# Nanobody variants against Salmonella primosomal protein 1

The target is primosomal protein 1 from Salmonella enterica: IPCGKFAMYPAWQPDADFQRQAALWGVALREPVTAEELAAFIAYWQAEGKVFHHIQWQQKLARSVQISRSSNGGMPQRDINSVSEPDNHIPPGFRGHHHHHH

The starting nanobody, numbered sequentially along its chain, is: QVQLQESGGGLVQAGGSLRLSCATSTHLSSLKAVAWFRQAPGKEREFVAVLKIRKGKTDYANSVKNRFTISRDNAKNTVYLQMNSLKPEDTAVYYCAAMERSPDDDPESLKLNWGQGTQVTVSS

Predicted starting complex, target first:
Amino acid sequence: IPCGKFAMYPAWQPDADFQRQAALWGVALREPVTAEELAAFIAYWQAEGKVFHHIQWQQKLARSVQISRSSNGGMPQRDINSVSEPDNHIPPGFRGHHHHHH
Amino acid sequence: QVQLQESGGGLVQAGGSLRLSCATSTHLSSLKAVAWFRQAPGKEREFVAVLKIRKGKTDYANSVKNRFTISRDNAKNTVYLQMNSLKPEDTAVYYCAAMERSPDDDPESLKLNWGQGTQVTVSS
């Protein structure tokens, strides 16, 4: 992890105790951050090019994950959407996952 | 919540081309970015391409640079992934992801939504 402020980069990882740190910031994550959530966060911010300290990056990640999960009962979208049901408004032939993860 | 639907996947011979579509349920202008990811059997989902909506800036994974192009059609609320010179290692389920802003939240926070995926199979 670079010292000081740095731009987002592909290999960036939050601290191992990120879920505990997020709770101290008032962000209670029901599940750990998924690889998919982290990858999407990195892709966006890498393209943006802004610089922040590591702790600021972690605070942004916590908020972004919390907001993304808020429309899904606090759960990661992919964990729940890996089950067999089509959503009401999703066209036929879309489903890649089914209820084999729960 | 933004709904996403991928389409355009299929079976293609190596060296061929496909164009994937990601239709969104909202105007693209309400999104910060749309990205493509892919997941091959037994592997982690990996980044492919991203389009920043307001700035129009694009970025690509090194493995697809100069072969894939991300673009958009604002009138159809659709983002595309043009895939040329396809290789067997491009075989994967391709997912689009939308990153929207929330009016009631920190402007630097991201709200992530995934589509359900479309299969691309490249035969040798």

All structures and binding outcomes here are computed predictions, not measurements.

## CDR3 and CDR1 at target Arg63 and Tyr44

D106E+N113D alters the binder's CDR3, where Asp106 forms a salt bridge with target Arg63 and Asn113 grazes target Gln77. The starting design, our first incumbent, is predicted to remain by far the better binder. The variant has no reliable pose, so contacts cannot explain the loss.

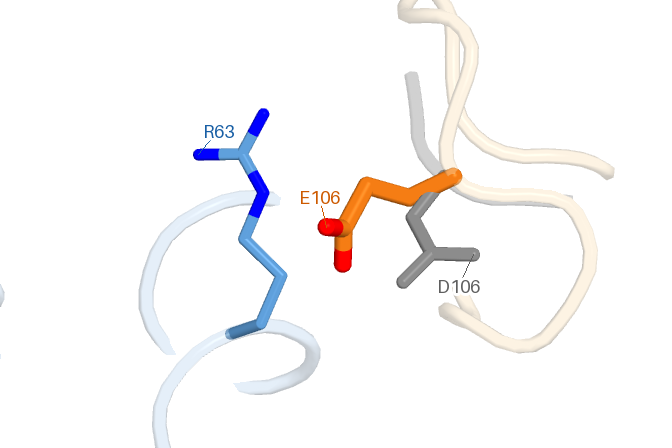
D106E beside target Arg63, with the old side chain in gray, the new one in orange and target residues in blue. These views use one predicted model apiece and draw its polar contacts as dashes; only those that persist from model to model count as bonds in the text.

K32L replaces a CDR1 lysine that lies against target Tyr44. The predicted interaction is undermined, and the change is dropped. The model cannot place this variant with confidence, but lysine's charge or reach may offer something that leucine lacks.

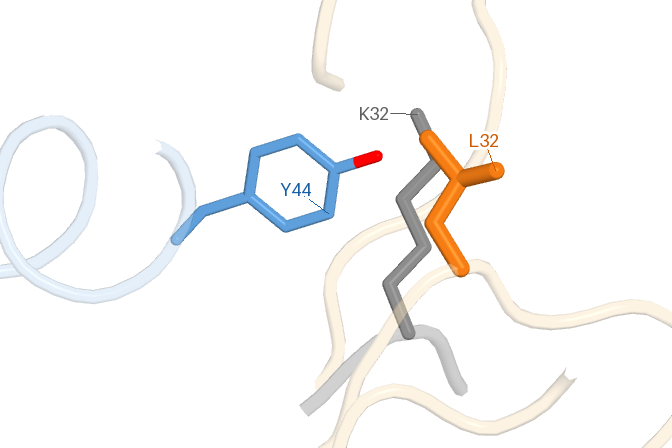
K32L beside target Tyr44.

## CDR2 and CDR3 along the target's Ala40 helix

In K52L+L112F, CDR2's Lys52 starts out against target Tyr44 and Ala47, with a salt bridge to Glu48. CDR3's Leu112 touches target Glu37 and Ala40, and its backbone hydrogen-bonds to Ser68. Predicted engagement intensifies greatly, and this variant becomes the incumbent. In a shifted pose, Leu52 contacts target Tyr44, Ala47 and Glu48, while Phe112 covers Ala40 and Ala43. Small alanines plausibly leave room for nonpolar side chains to lie close to the helix, though neither change can be credited alone.

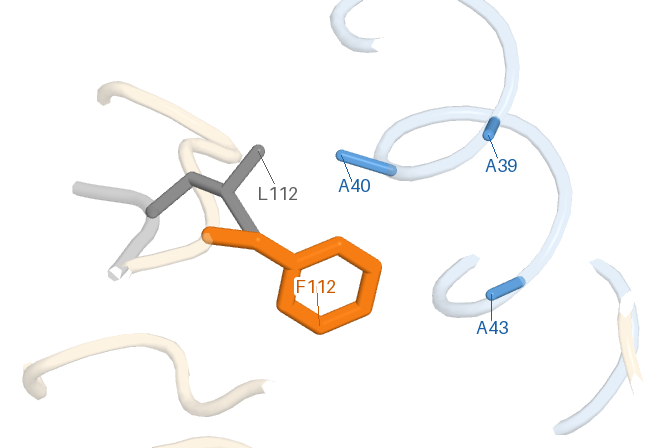
L112F with target Ala39, Ala40 and Ala43, the old binder overlaid on the new pose.

L52F+E108Y puts aromatic rings in place of that Leu52 and of CDR3's Glu108, which here only brushes target Ser64 and Ile67. The predicted advantage goes to the incumbent by a wide margin. Phe52 meets target Gln46 and Ala47 but not Tyr44, and Tyr108 rests on Arg63 and Ile67. The added bulk may displace the binder, whose Phe47 and Val50 both leave target Ala43.

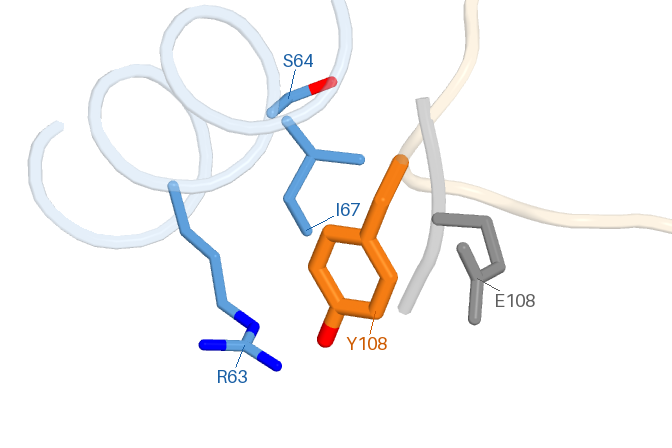
E108Y with target Arg63, Ser64 and Ile67.

## CDR3 and CDR1 around target Ile67 and Tyr44

S102G+K111R changes two CDR3 residues: Ser102 has no lasting target contact, and Lys111 touches target Gln77. From what the model says, the pair enhances binding, and it is carried forward. The pose shifts, and Arg111 lies along target Ile67, hydrogen-bonding to its backbone and to Ser70. Those bonds may help, but so may the loop freedom given by Gly102, which itself makes no stable contact.

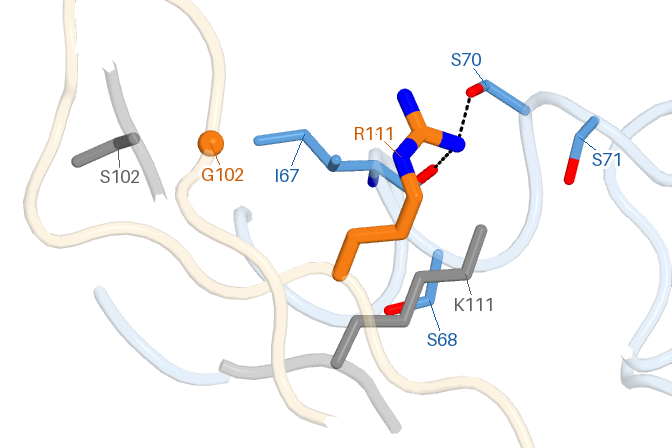
K111R and S102G with target Ile67, Ser68, Ser70 and Ser71, the old binder overlaid on the new pose.

P107G+R111F replaces that arginine and a CDR3 proline with no persistent target contact. With these changes, the binder is expected to grip worse, so the incumbent stays. Phe111 touches target Ile67, Ser68 and Ser71, but its ring cannot make arginine's hydrogen bonds. Losing the proline could also loosen the loop.

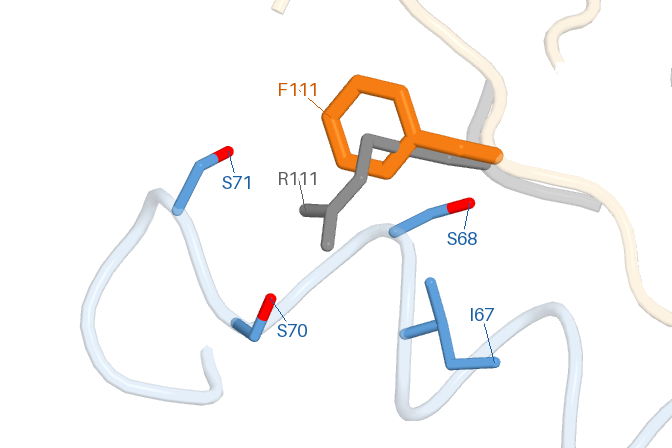
R111F with target Ile67, Ser68, Ser70 and Ser71.

K32T+L110Y changes two binder residues that contact target Tyr44. Leu110, in CDR3, also touches target Trp45 and makes backbone hydrogen bonds to Ser64 and Ser68. The incumbent is predicted to stay far ahead. Both new residues still reach target Tyr44, but Tyr110 gives up Trp45 and the Ser64 bond, instead bonding to the backbone of Phe41. It may crowd its neighbor Phe112, which loses target Phe41 and Ser64, although Thr32 could share the blame.

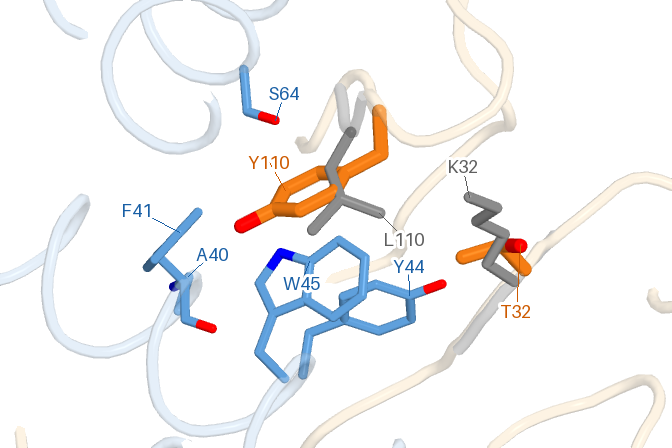
L110Y and K32T with target Ala40, Phe41, Tyr44, Trp45 and Ser64.

S109Y enlarges a CDR3 serine that touches target Arg63. The modelled interaction is about as strong as before, and Ser109 is kept. Tyr109 settles on target Ile67 as the pose shifts, while binder Glu108 loses its salt bridge to target Lys50. The gain and loss may cancel.

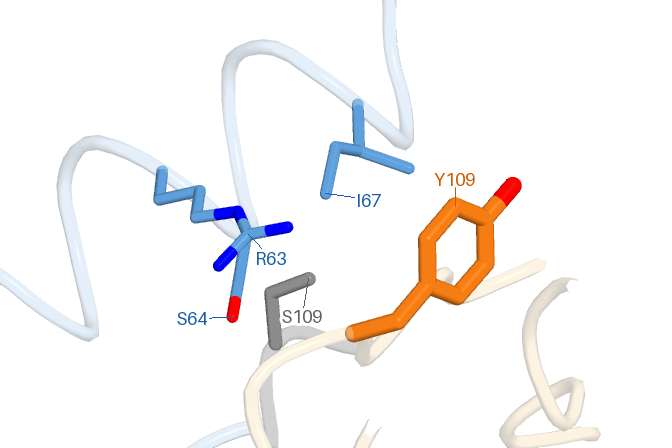
S109Y with target Arg63, Ser64 and Ile67.

## CDR2 at target Ala47

L52F+K57E acts on CDR2, where Leu52 contacts target Tyr44, Ala47 and Glu48, and Lys57 rests on Ala47 and hydrogen-bonds to its backbone. Predicted engagement fades sharply, so neither change is kept. The binder takes a different pose, with Phe52 again on target Gln46 and Ala47, and Glu57 holding no stable contact. Glutamate cannot donate lysine's hydrogen bond, and a second large loss involving Phe52 suggests that the ring fits poorly.

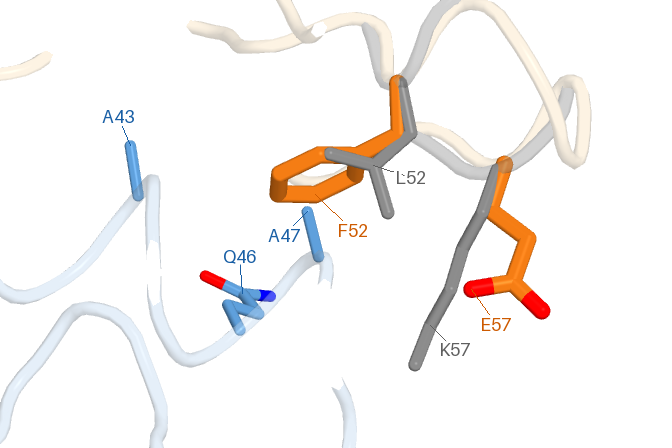
L52F and K57E with target Ala43, Gln46 and Ala47, the old binder overlaid on the new pose.

## CDR3 across both target helices

M99F replaces a CDR3 methionine lying on target Ala40 and Tyr44. In predicted binding, the advantage goes to the variant, which becomes the incumbent. Phe99 keeps both partners in a shifted pose, while binder Asp106 loses its salt bridge to target Arg63. A flat, rigid ring probably covers this patch better than flexible methionine.

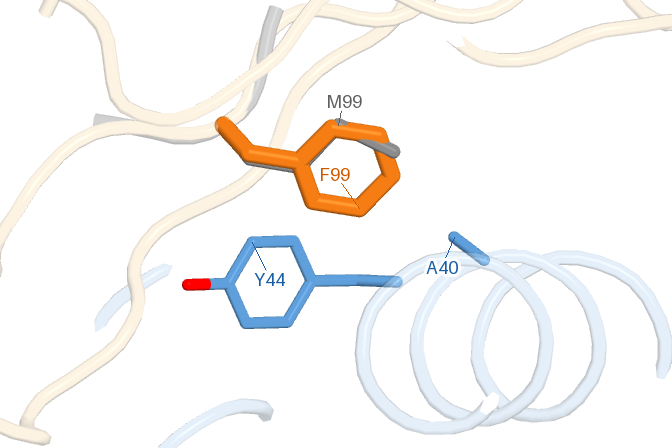
M99F with target Ala40 and Tyr44.

E108T removes the binder's salt bridges to target Lys50 and Lys60. By the model's account, this has little effect on binding, and Glu108 stays. Thr108 touches target Trp45 and hydrogen-bonds to Lys60, which may compensate for the lost charge.

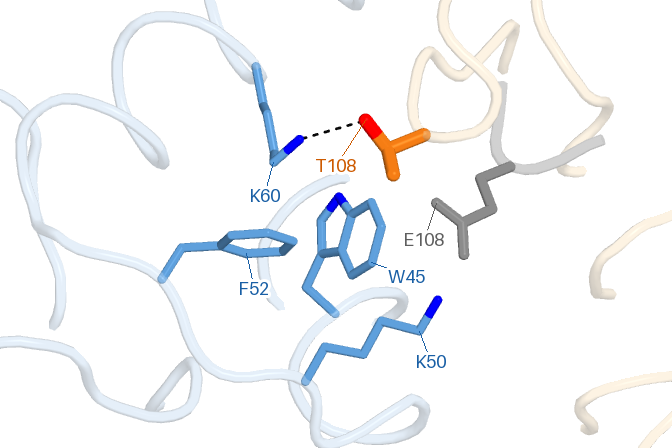
E108T with target Trp45, Lys50, Phe52 and Lys60.

S109R+L110M alters Ser109, now only skimming target Ile67, and Leu110, which contacts target Tyr44 and Trp45 and bonds through its backbone to Ser64. The binder's predicted grip weakens, and the pair is dropped. Met110 keeps both aromatic partners but loses the bond. Arg109 touches target Arg63, Ser64 and Ile67, and binder Asp104 loses its salt bridge to Arg63. Repulsion between the two arginines is a plausible contributor.

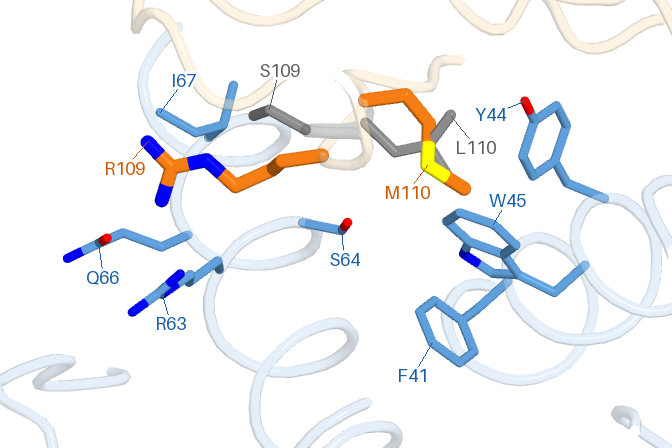
L110M and S109R with target Phe41, Tyr44, Trp45, Arg63, Ser64 and Ile67.

## The CDR loops around target Glu48 and Tyr44

K55G+R111K replaces CDR2's Lys55, salt-bridged to target Glu48, and Arg111, which touches target Ile67 and hydrogen-bonds to Ser70. The variant is predicted to match the incumbent, which is retained. Gly55 has no lasting contact, while Lys111 hydrogen-bonds to target Ser71 and the Ile67 backbone. Unless the changes offset each other, the Glu48 bridge is dispensable and either basic residue serves at 111.

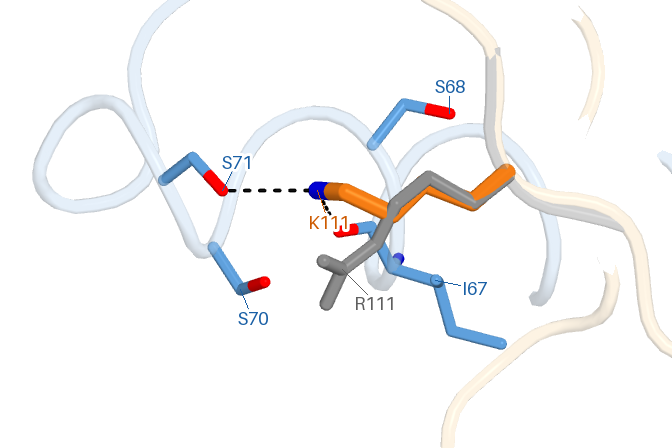
R111K with target Ile67, Ser68, Ser70 and Ser71.

F99L shrinks the binder side chain covering target Ala40 and Tyr44. This undermines the predicted interaction, so Phe99 stays. Leu99 touches only Tyr44, and new salt bridges from binder Asp105 and Asp106 to target Arg63 do not make up the difference. Spanning both Ala40 and Tyr44 appears to matter more.

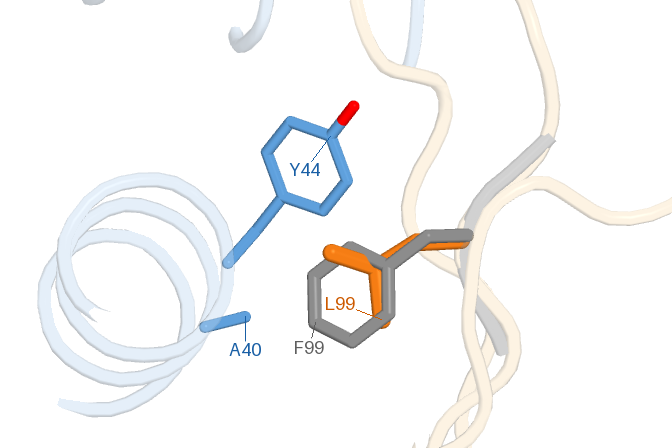
F99L with target Ala40 and Tyr44, the old binder overlaid on the new pose.

K32L+K55R changes the binder lysines that meet target Tyr44 and Glu48, respectively. Modelled engagement falls steeply, and both lysines are kept. Leu32 contacts target Tyr44 and Ala47, while Arg55 lies on Ala47 without bridging to Glu48. The pose shifts, and salt bridges to target Arg63 and Lys50 are lost. K32L also lost on its own, making it the likelier cause.

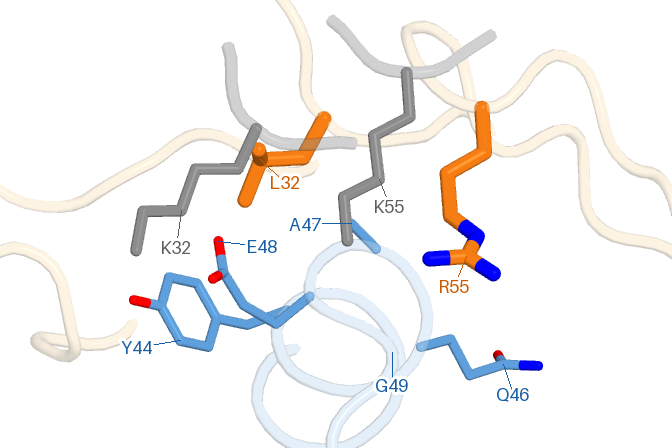
K55R and K32L with target Tyr44, Gln46, Ala47 and Glu48.

L52G+F99M replaces binder Leu52, on target Tyr44 and Ala47, and Phe99, on Ala40 and Tyr44. The incumbent holds a large predicted advantage and stays. Met99 keeps both partners, but Gly52 scarcely reaches Ala47, and binder Lys55 loses its bridge to target Glu48. Methionine already trailed phenylalanine at 99, and stripping the side chain from 52 probably adds to the loss.

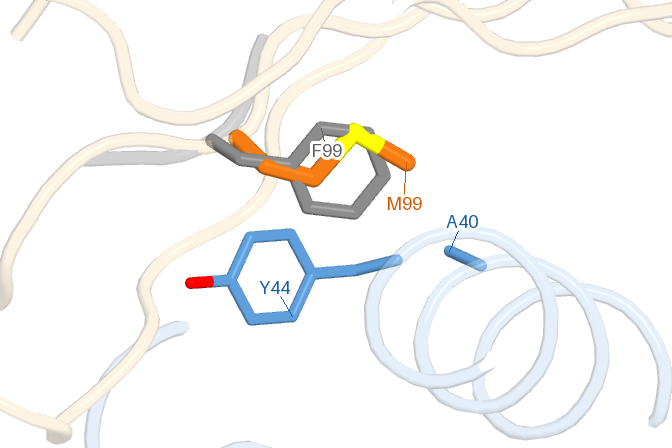
F99M with target Ala40 and Tyr44.

## What this target wants

The best design carries K52L+L112F+S102G+K111R+M99F. It has a confidently modelled interface and is predicted to bind far better than the start: QVQLQESGGGLVQAGGSLRLSCATSTHLSSLKAVAWFRQAPGKEREFVAVLLIRKGKTDYANSVKNRFTISRDNAKNTVYLQMNSLKPEDTAVYYCAAFERGPDDDPESLRFNWGQGTQVTVSS

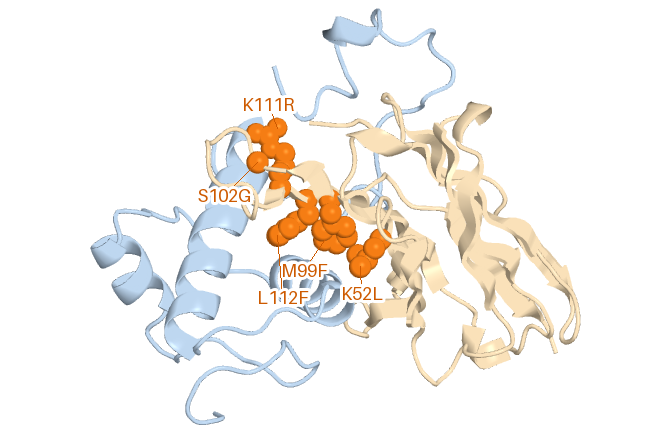
The final complex, with the target in pale blue, the binder in pale orange and side chains that differ from the start as orange spheres.

The predictions favor nonpolar cover of the target helix bearing Ala40, Ala43, Tyr44 and Ala47. The clearest case is binder position 99, where phenylalanine beats both methionine and leucine. Leu52 and Phe112 bring the largest gain together, and Leu110 sits against target Tyr44 and Trp45. Binder framework residues Phe37, Phe47 and Trp114 extend this cover.

Around that core, the predictions favor keeping binder Lys32 beside target Tyr44, Lys57 at the Ala47 backbone, and a basic hydrogen-bond donor at 111 near Ile67. Backbone hydrogen bonds from binder positions 110 and 112 reach target Ser64 and Ser68. The salt bridges from binder Lys55 and Glu108 look replaceable, and position 109 tolerates tyrosine.

The predictions argue against leucine at 32 or 99. Less certainly, since these changes come only in pairs, they disfavor phenylalanine or glycine at 52, glutamate at 57, tyrosine at 110, phenylalanine at 111, and a positive charge at 109 next to target Arg63.